# Mutational analysis of a minibinder against a molybdopterin synthase subunit

The target was the molybdopterin synthase sulfur carrier subunit from Microbacteriaceae.

Target sequence: MTRATLRFFAAARAAVGLDEQVVELPDDERATVGRLLAEVRPVEGTSAADWRDVLLRCSFLVDGLTTRDREQLVADGDVVDVMPPFAGG

Starting minibinder sequence: SSIRDFLRKNRDALRRLGAQNRVAKNFIELFGIQGGTISEAVDILQEYFRKNRDNPKVREAVLGLLRLMYEATSDPALKAKILRVIKEVQ

The two are predicted to dock like this:
Amino acid sequence: MTRATLRFFAAARAAVGLDEQVVELPDDERATVGRLLAEVRPVEGTSAADWRDVLLRCSFLVDGLTTRDREQLVADGDVVDVMPPFAGG
Amino acid sequence: SSIRDFLRKNRDALRRLGAQNRVAKNFIELFGIQGGTISEAVDILQEYFRKNRDNPKVREAVLGLLRLMYEATSDPALKAKILRVIKEVQ
Repeated sequence: MTRATLRFFAAARAAVGLDEQVVELPDDERATVGRLLAEVRPVEGTSAADWRDVLLRCSFLVDGLTTRDREQLVADGDVVDVMPPFAGG
Repeated sequence: SSIRDFLRKNRDALRRLGAQNRVAKNFIELFGIQGGTISEAVDILQEYFRKNRDNPKVREAVLGLLRLMYEATSDPALKAKILRVIKEVQ
């Protein structure tokens, strides 16, 4: 089992309705950022229009590594910080 | 106040901070990818500190970045916001 914690920030937290979610994947699956995101279970009744679109635009901190690559491997016990894009600029 | 201008104008100080603190280095990289405003970056730093209160590397990184942002902006409302977050993190 690969067990990782997704932590949601700012607009990603608002879109999912959760501060964090623990995801467990069987050992026979490649544990990537994208695979973990497929297991996200938003709180029912959140007001976010389309949480999937928000997550598509996010960057990630994986055990201290900044990446946008959904193929980034995630180790058991890792924390993945989900960082939404900024609207300004 | 754009984060890209901040990163460009403070390159040497940010490189030194990132060399001393991996958490700071990761945020400097994140901000370079995302762009946006200093105010949005301050919001992310505050939330990250709140989720990592017991980690002195996080506190040091967040304070270092916030202090550089404080000195880099002239907007009084933004300075006041940054100062409020610095006081929380200290």

Every structure and binding outcome described here came from computation rather than experiment.

## 1. Asn26Asp and Ile44Glu

In the binder's second helix, Asn26 hydrogen-bonded to the target's Gly64 and Thr66; in its third, Ile44 lay against target Met83 and Phe86. Per the model, binding after Asn26Asp and Ile44Glu fell far below that of the starting design, which remained the running best. The variant could not be placed reliably on the target. Burying a carboxylate among nonpolar side chains at position 44 was a plausible cause, although Asp26 may have contributed.

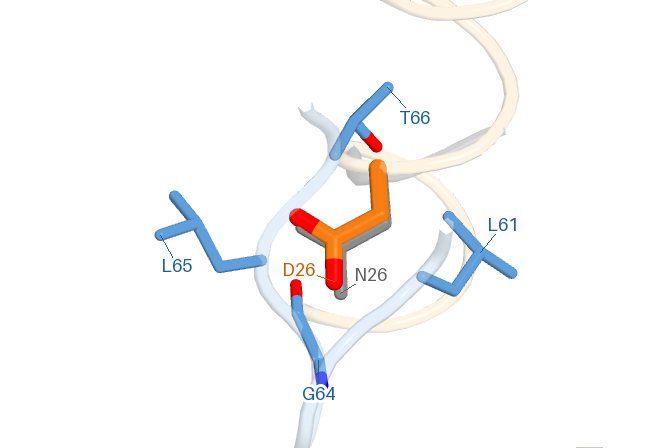
Asn26Asp near target Leu61, Gly64, Leu65 and Thr66, with the variant laid onto the earlier pose (old side chain gray, new orange, target residues blue). These views use one predicted model apiece and draw its polar contacts as dashes; the description keeps to bonds found in a majority of the models.

## 2. Glu40Tyr and Ala41Leu

Glu40, in the binder's third helix, contacted target Phe86 and hydrogen-bonded to the Ala87 backbone, while its neighbor Ala41 only grazed Phe86. When Glu40Tyr and Ala41Leu were introduced, predicted binding stayed about the same, and neither was retained. Tyr40 rested on target Ala10, Pro85 and Phe86 and bonded to the Ala11 backbone, while Leu41 settled against Phe86. The added packing brought no evident gain, perhaps because the Ala87 bond was lost.

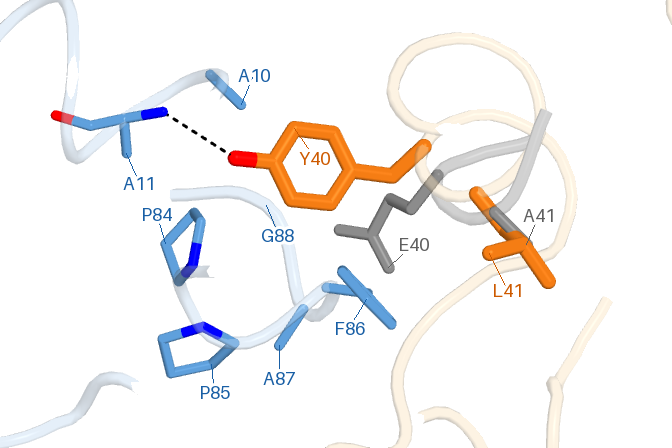
Glu40Tyr and Ala41Leu beside target Ala10, Ala11 and Pro84 to Gly88.

## 3. Gln34Asn and Lys51Arg

Gln34, in the binder's second helix, hydrogen-bonded to the backbone of target Met83 and Pro84 and touched Phe86. Lys51, in the third, lay on target Arg7 and Phe9, near the like-charged Arg13. With Gln34Asn and Lys51Arg applied, predicted binding was enhanced, and this variant became the running best.

Asn34 exchanged the Met83 bond for one to target Ser59. Arg51 stayed on Phe9, leaned against Asp19 and bonded to the backbone of target Phe8 and Asp19. A guanidinium group can bridge separate carbonyls, which may have helped, but the gain belonged to the pair.

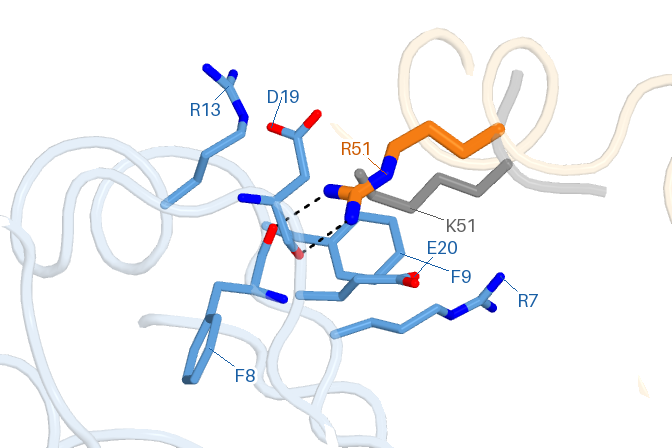
Lys51Arg among target Arg7, Phe8, Phe9, Arg13, Asp19 and Glu20.

## 4. Glu47Gly

Glu47, in the binder's third helix, packed against target Phe9, hydrogen-bonded to the Ala10 backbone and formed a salt bridge with Arg13. Making Glu47Gly sent computed binding down sharply, and the mutation was discarded. No dependable model of the complex emerged. Glycine removed the side chain behind these interactions and may also have loosened the helix.

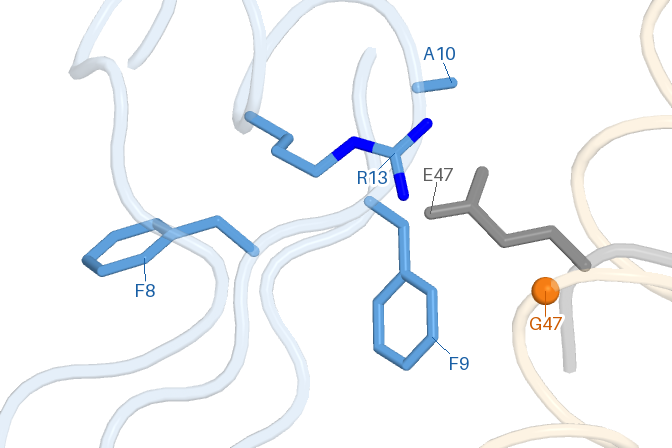
Glu47Gly opposite target Phe8, Phe9, Ala10 and Arg13.

## 5. Ile33Glu and Asn34Gln

The binder's Ile33 rested against target Arg68, and the adjacent Asn34 contacted target Ser59, Pro84 and Phe86. The binder bearing Ile33Glu and Asn34Gln was predicted to engage the target less tightly than the running best, and was set aside.

Glu33 merely brushed Ser59 and Arg68, forming no salt bridge despite its complementary charge. Gln34 regained the Met83 bond and touched Pro85, but left Ser59 and Phe86. Either the lost packing at position 33 or the longer amide at 34 could have been responsible.

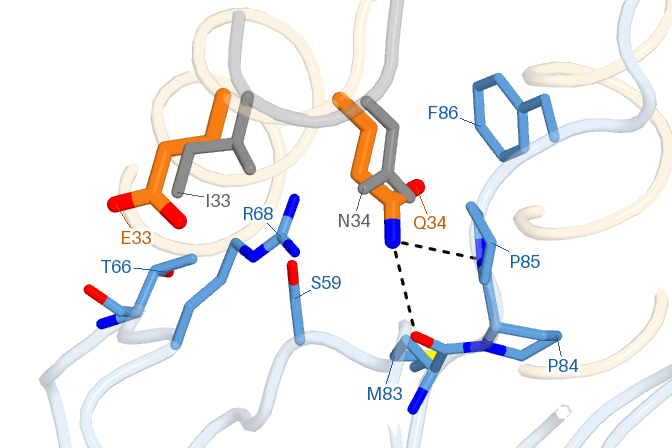
Ile33Glu and Asn34Gln near target Ser59, Thr66, Arg68 and Met83 to Phe86.

## 6. Tyr48Lys and Arg51Met

In the binder's third helix, Tyr48 covered target Phe9 and Met83, and Arg51 bonded to the backbone of target Phe8 and Asp19. Carrying Tyr48Lys and Arg51Met, the modelled complex appeared far less stable than the running best, so both were rejected. The binder's position became uncertain. Lysine put a charge on a nonpolar patch, and methionine could not donate arginine's hydrogen bonds; either might have sufficed.

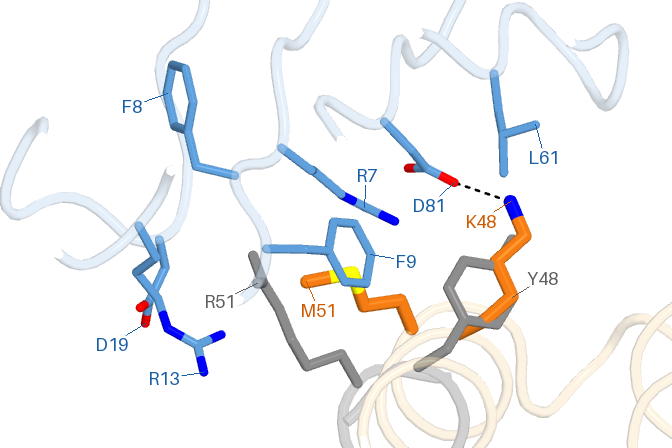
Tyr48Lys and Arg51Met near target Arg7, Phe8, Phe9, Arg13, Asp19, Leu61 and Asp81.

## 7. Phe31Met

Phe31, in the binder's second helix, packed against target Phe86. In the model, binding after Phe31Met moved neither up nor down appreciably, and phenylalanine was kept. Met31 still met Phe86, as binder Ile3 and Leu30 now did, while binder Asn34 left that ring and Glu40 lost its bond to target Ala87. The position apparently accepted a flexible nonpolar side chain in place of an aromatic one.

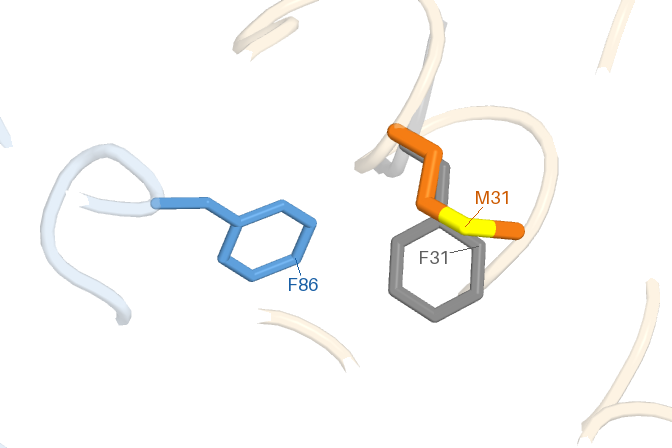
Phe31Met beside target Phe86.

## 8. Ile44Phe and Glu47Asp

The binder's Ile44 sat among target Phe9, Met83 and Phe86, a helical turn from Glu47 and its links to target Phe9, Ala10 and Arg13. Once Ile44Phe and Glu47Asp were introduced, predicted binding weakened greatly, leaving the running best unchanged.

Phe44 no longer touched Phe86, and Asp47 kept the salt bridge but lost the Ala10 backbone bond. Binder Phe27 and Tyr48 also came away from target Met83. The larger ring may have disturbed the packing, or the shorter acid may have lacked reach.

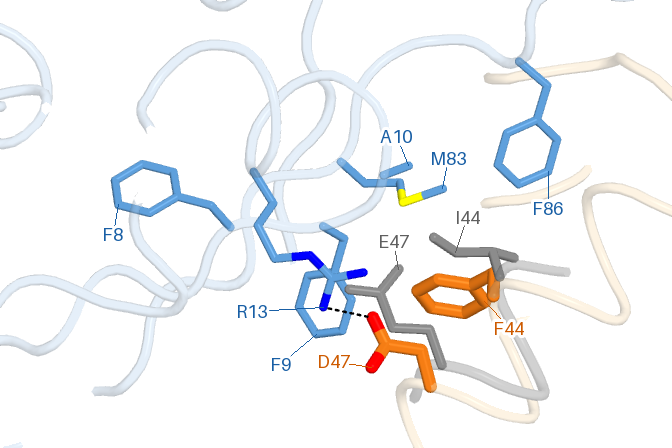
Ile44Phe and Glu47Asp near target Phe8, Phe9, Ala10, Arg13, Met83 and Phe86.

## 9. Glu29Asp and Val62Tyr

Glu29, in the binder's second helix, lay against target Thr66, whereas Val62, in the fourth, had no consistent target contact. With Glu29Asp and Val62Tyr applied, binding was predicted to be reduced, and the pair was dropped. Asp29 still touched Thr66 and Tyr62 remained off the interface, so the contacts did not explain the decline.

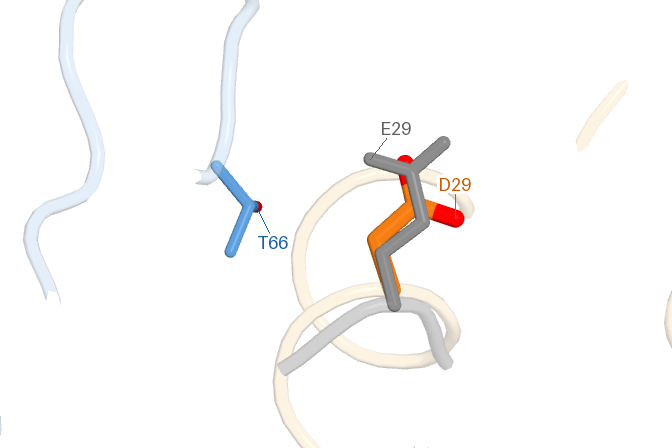
Glu29Asp beside target Thr66.

## 10. Arg22Gln and Arg51Ile

Arg22, in the binder's second helix, touched target Gly64, and Arg51 engaged target Phe8, Phe9 and Asp19. Making Arg22Gln and Arg51Ile drove computed binding steeply down, and neither went forward. No trustworthy bound arrangement was found. Like methionine, isoleucine lacked side-chain hydrogen-bond donors, which cast suspicion on position 51 without clearing Gln22.

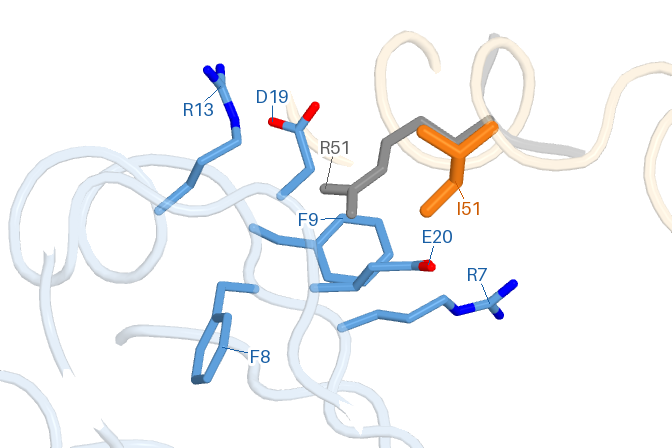
Arg51Ile among target Arg7, Phe8, Phe9, Arg13, Asp19 and Glu20.

## 11. Asn26Lys and Leu30Val

The backbone of binder Asn26 hydrogen-bonded to target Thr66, and Leu30, a turn further along, packed against target Thr66 and Met83. The binder bearing Asn26Lys and Leu30Val was expected to engage the target far less tightly than the running best, which was retained. Its placement was unresolved. Lysine may have crowded the target's Gly64 loop, or the shorter valine may have fallen short of Met83.

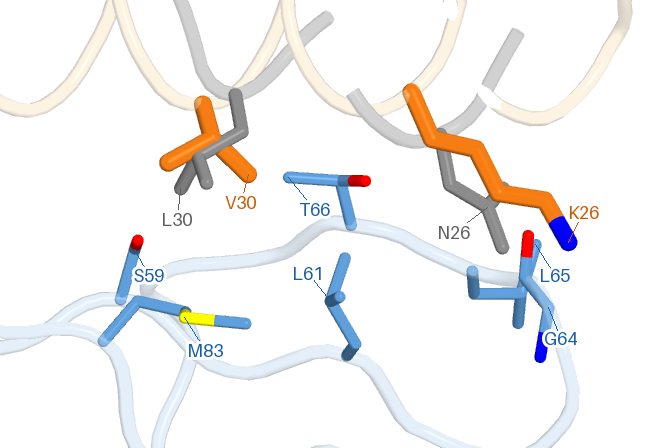
Asn26Lys and Leu30Val near target Ser59, Leu61, Gly64, Leu65, Thr66 and Met83.

## 12. Asn34Asp and Glu40Leu

The binder's Asn34 bonded to target Ser59 and the Pro84 backbone, and Glu40 to the target's Ala87 backbone; both touched Phe86. Carrying Asn34Asp and Glu40Leu, the predicted complex appeared more stable than the running best and replaced it.

Asp34 lost the Pro84 bond but kept Ser59, packed against Pro85 and Phe86, and formed a salt bridge with target Arg68. Leu40 gave up the Ala87 bond while staying on Phe86, and binder Thr37 gained a backbone-to-backbone hydrogen bond with that residue. Charge pairing and a more nonpolar setting for Phe86 were both plausible contributors.

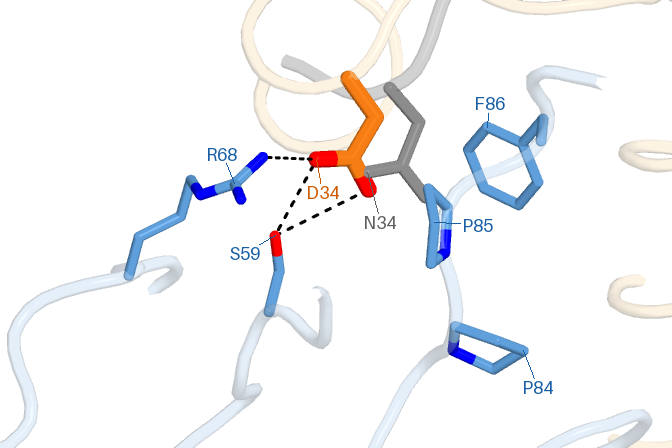
Asn34Asp near target Ser59, Arg68, Pro84, Pro85 and Phe86.

## 13. Glu47Gln

The binder's Glu47 still contacted target Phe9, Ala10 and Arg13. According to the model, binding after Glu47Gln moved far downward from the running best, and glutamate stayed. Gln47 preserved the Phe9 packing and the Ala10 bond but not the salt bridge, and binder Asp34 slipped off target Phe86. Because glutamine is nearly the same shape as glutamate, the missing charge was the likeliest cause.

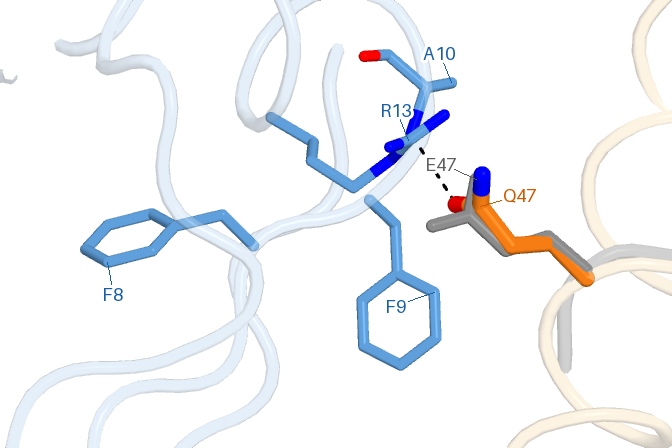
Glu47Gln opposite target Phe8, Phe9, Ala10 and Arg13.

## 14. Glu47Met

Glu47Met altered the same binder residue, the partner of target Phe9, Ala10 and Arg13. When it was introduced, predicted binding weakened greatly, and it was not adopted. Met47 packed against Phe9 and Ala10 without either polar interaction, and binder Asn52 lost its hydrogen bond to target Arg7. Together with the glycine, aspartate and glutamine variants, this suggested a need for glutamate's charge and probably its length.

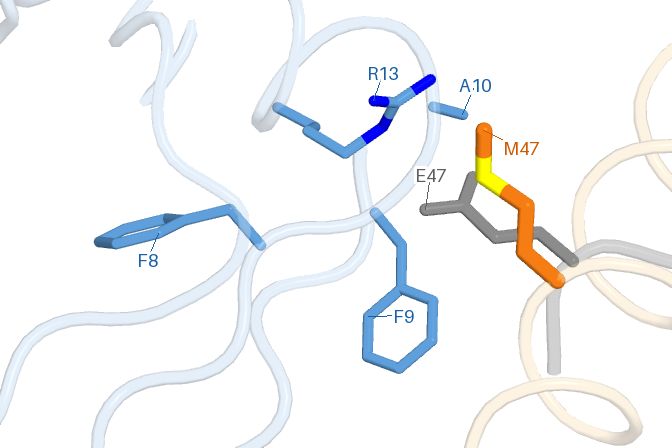
Glu47Met facing target Phe8, Phe9, Ala10 and Arg13.

## 15. Arg51Gln

The binder's Arg51 bonded to the backbone of target Phe8 and Asp19 and lay on Phe9, close to Arg13. With Arg51Gln applied, predicted binding was greatly reduced, so arginine remained. The model gave no reliable complex, even though repulsion from Arg13 had been removed. Since lysine had supported an interface and all the variants with a neutral residue here had not, a long, positively charged side chain seemed important.

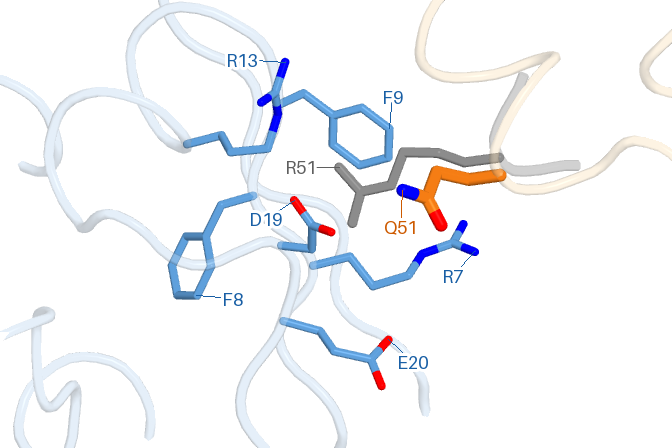
Arg51Gln among target Arg7, Phe8, Phe9, Arg13, Asp19 and Glu20.

## 16. Asn26Ala

Binder Asn26 touched target Gly64 and bonded through its own backbone to target Thr66. Making Asn26Ala raised computed binding, and the variant became the running best. Ala26 kept the Thr66 bond, which required no side chain, and shed the Gly64 contact. A small, helix-favoring residue may have fitted more easily beside this loop, consistent with the poor results of the paired variants containing Asp26 or Lys26.

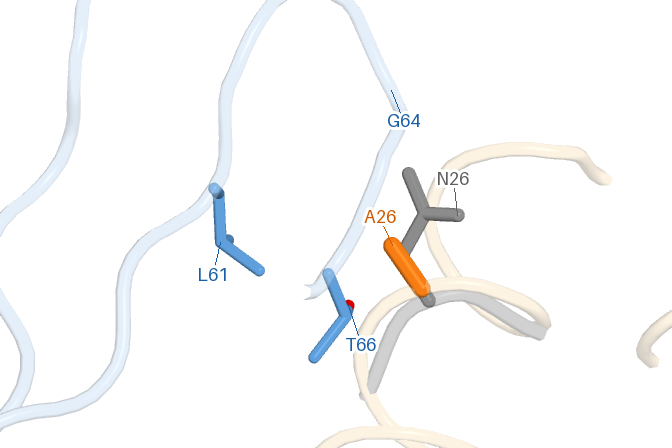
Asn26Ala near target Leu61, Gly64 and Thr66.

## The final design and the target's preferences

The best design overall combined Asn26Ala, Gln34Asp, Glu40Leu and Lys51Arg. It had a confidently modelled interface and was predicted to bind far better than the starting design.

Final sequence: SSIRDFLRKNRDALRRLGAQNRVAKAFIELFGIDGGTISLAVDILQEYFRRNRDNPKVREAVLGLLRLMYEATSDPALKAKILRVIKEVQ

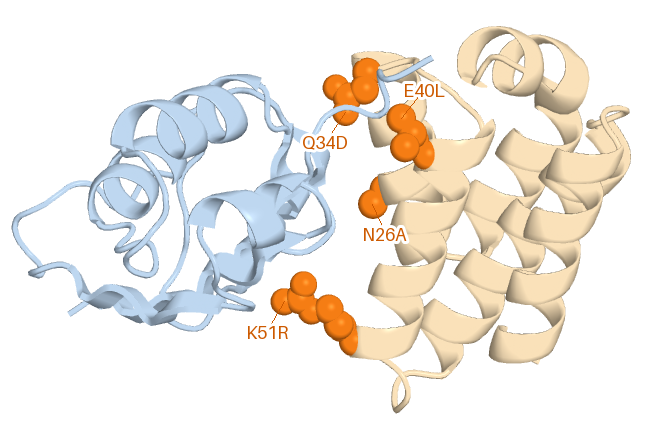
The whole final complex, with the target pale blue, the binder pale orange and side chains differing from the start shown as orange spheres.

The predictions favored nonpolar coverage of target Phe9, Leu61, Met83 and Phe86, supplied by binder Phe27, Leu30, Phe31, Leu40, Ile44 and Tyr48. Position 31 tolerated methionine, but extra bulk at 40 and 41 brought no gain. Variants with a charge at 44 or 48, a ring at 44 or a shorter residue at 30 fared poorly, although each carried a second mutation.

Around this patch, the predictions favored specific polar partners. The clearest were binder Glu47, which reached both target Arg13 and the Ala10 backbone, and Arg51, which bonded to the target backbone at Phe8 and Asp19. Neutral replacements at either position were the changes most clearly to be avoided. The preferred design also placed a short acid at 34, beside target Arg68, and a small, uncharged residue at 26, where the binder's backbone met target Thr66.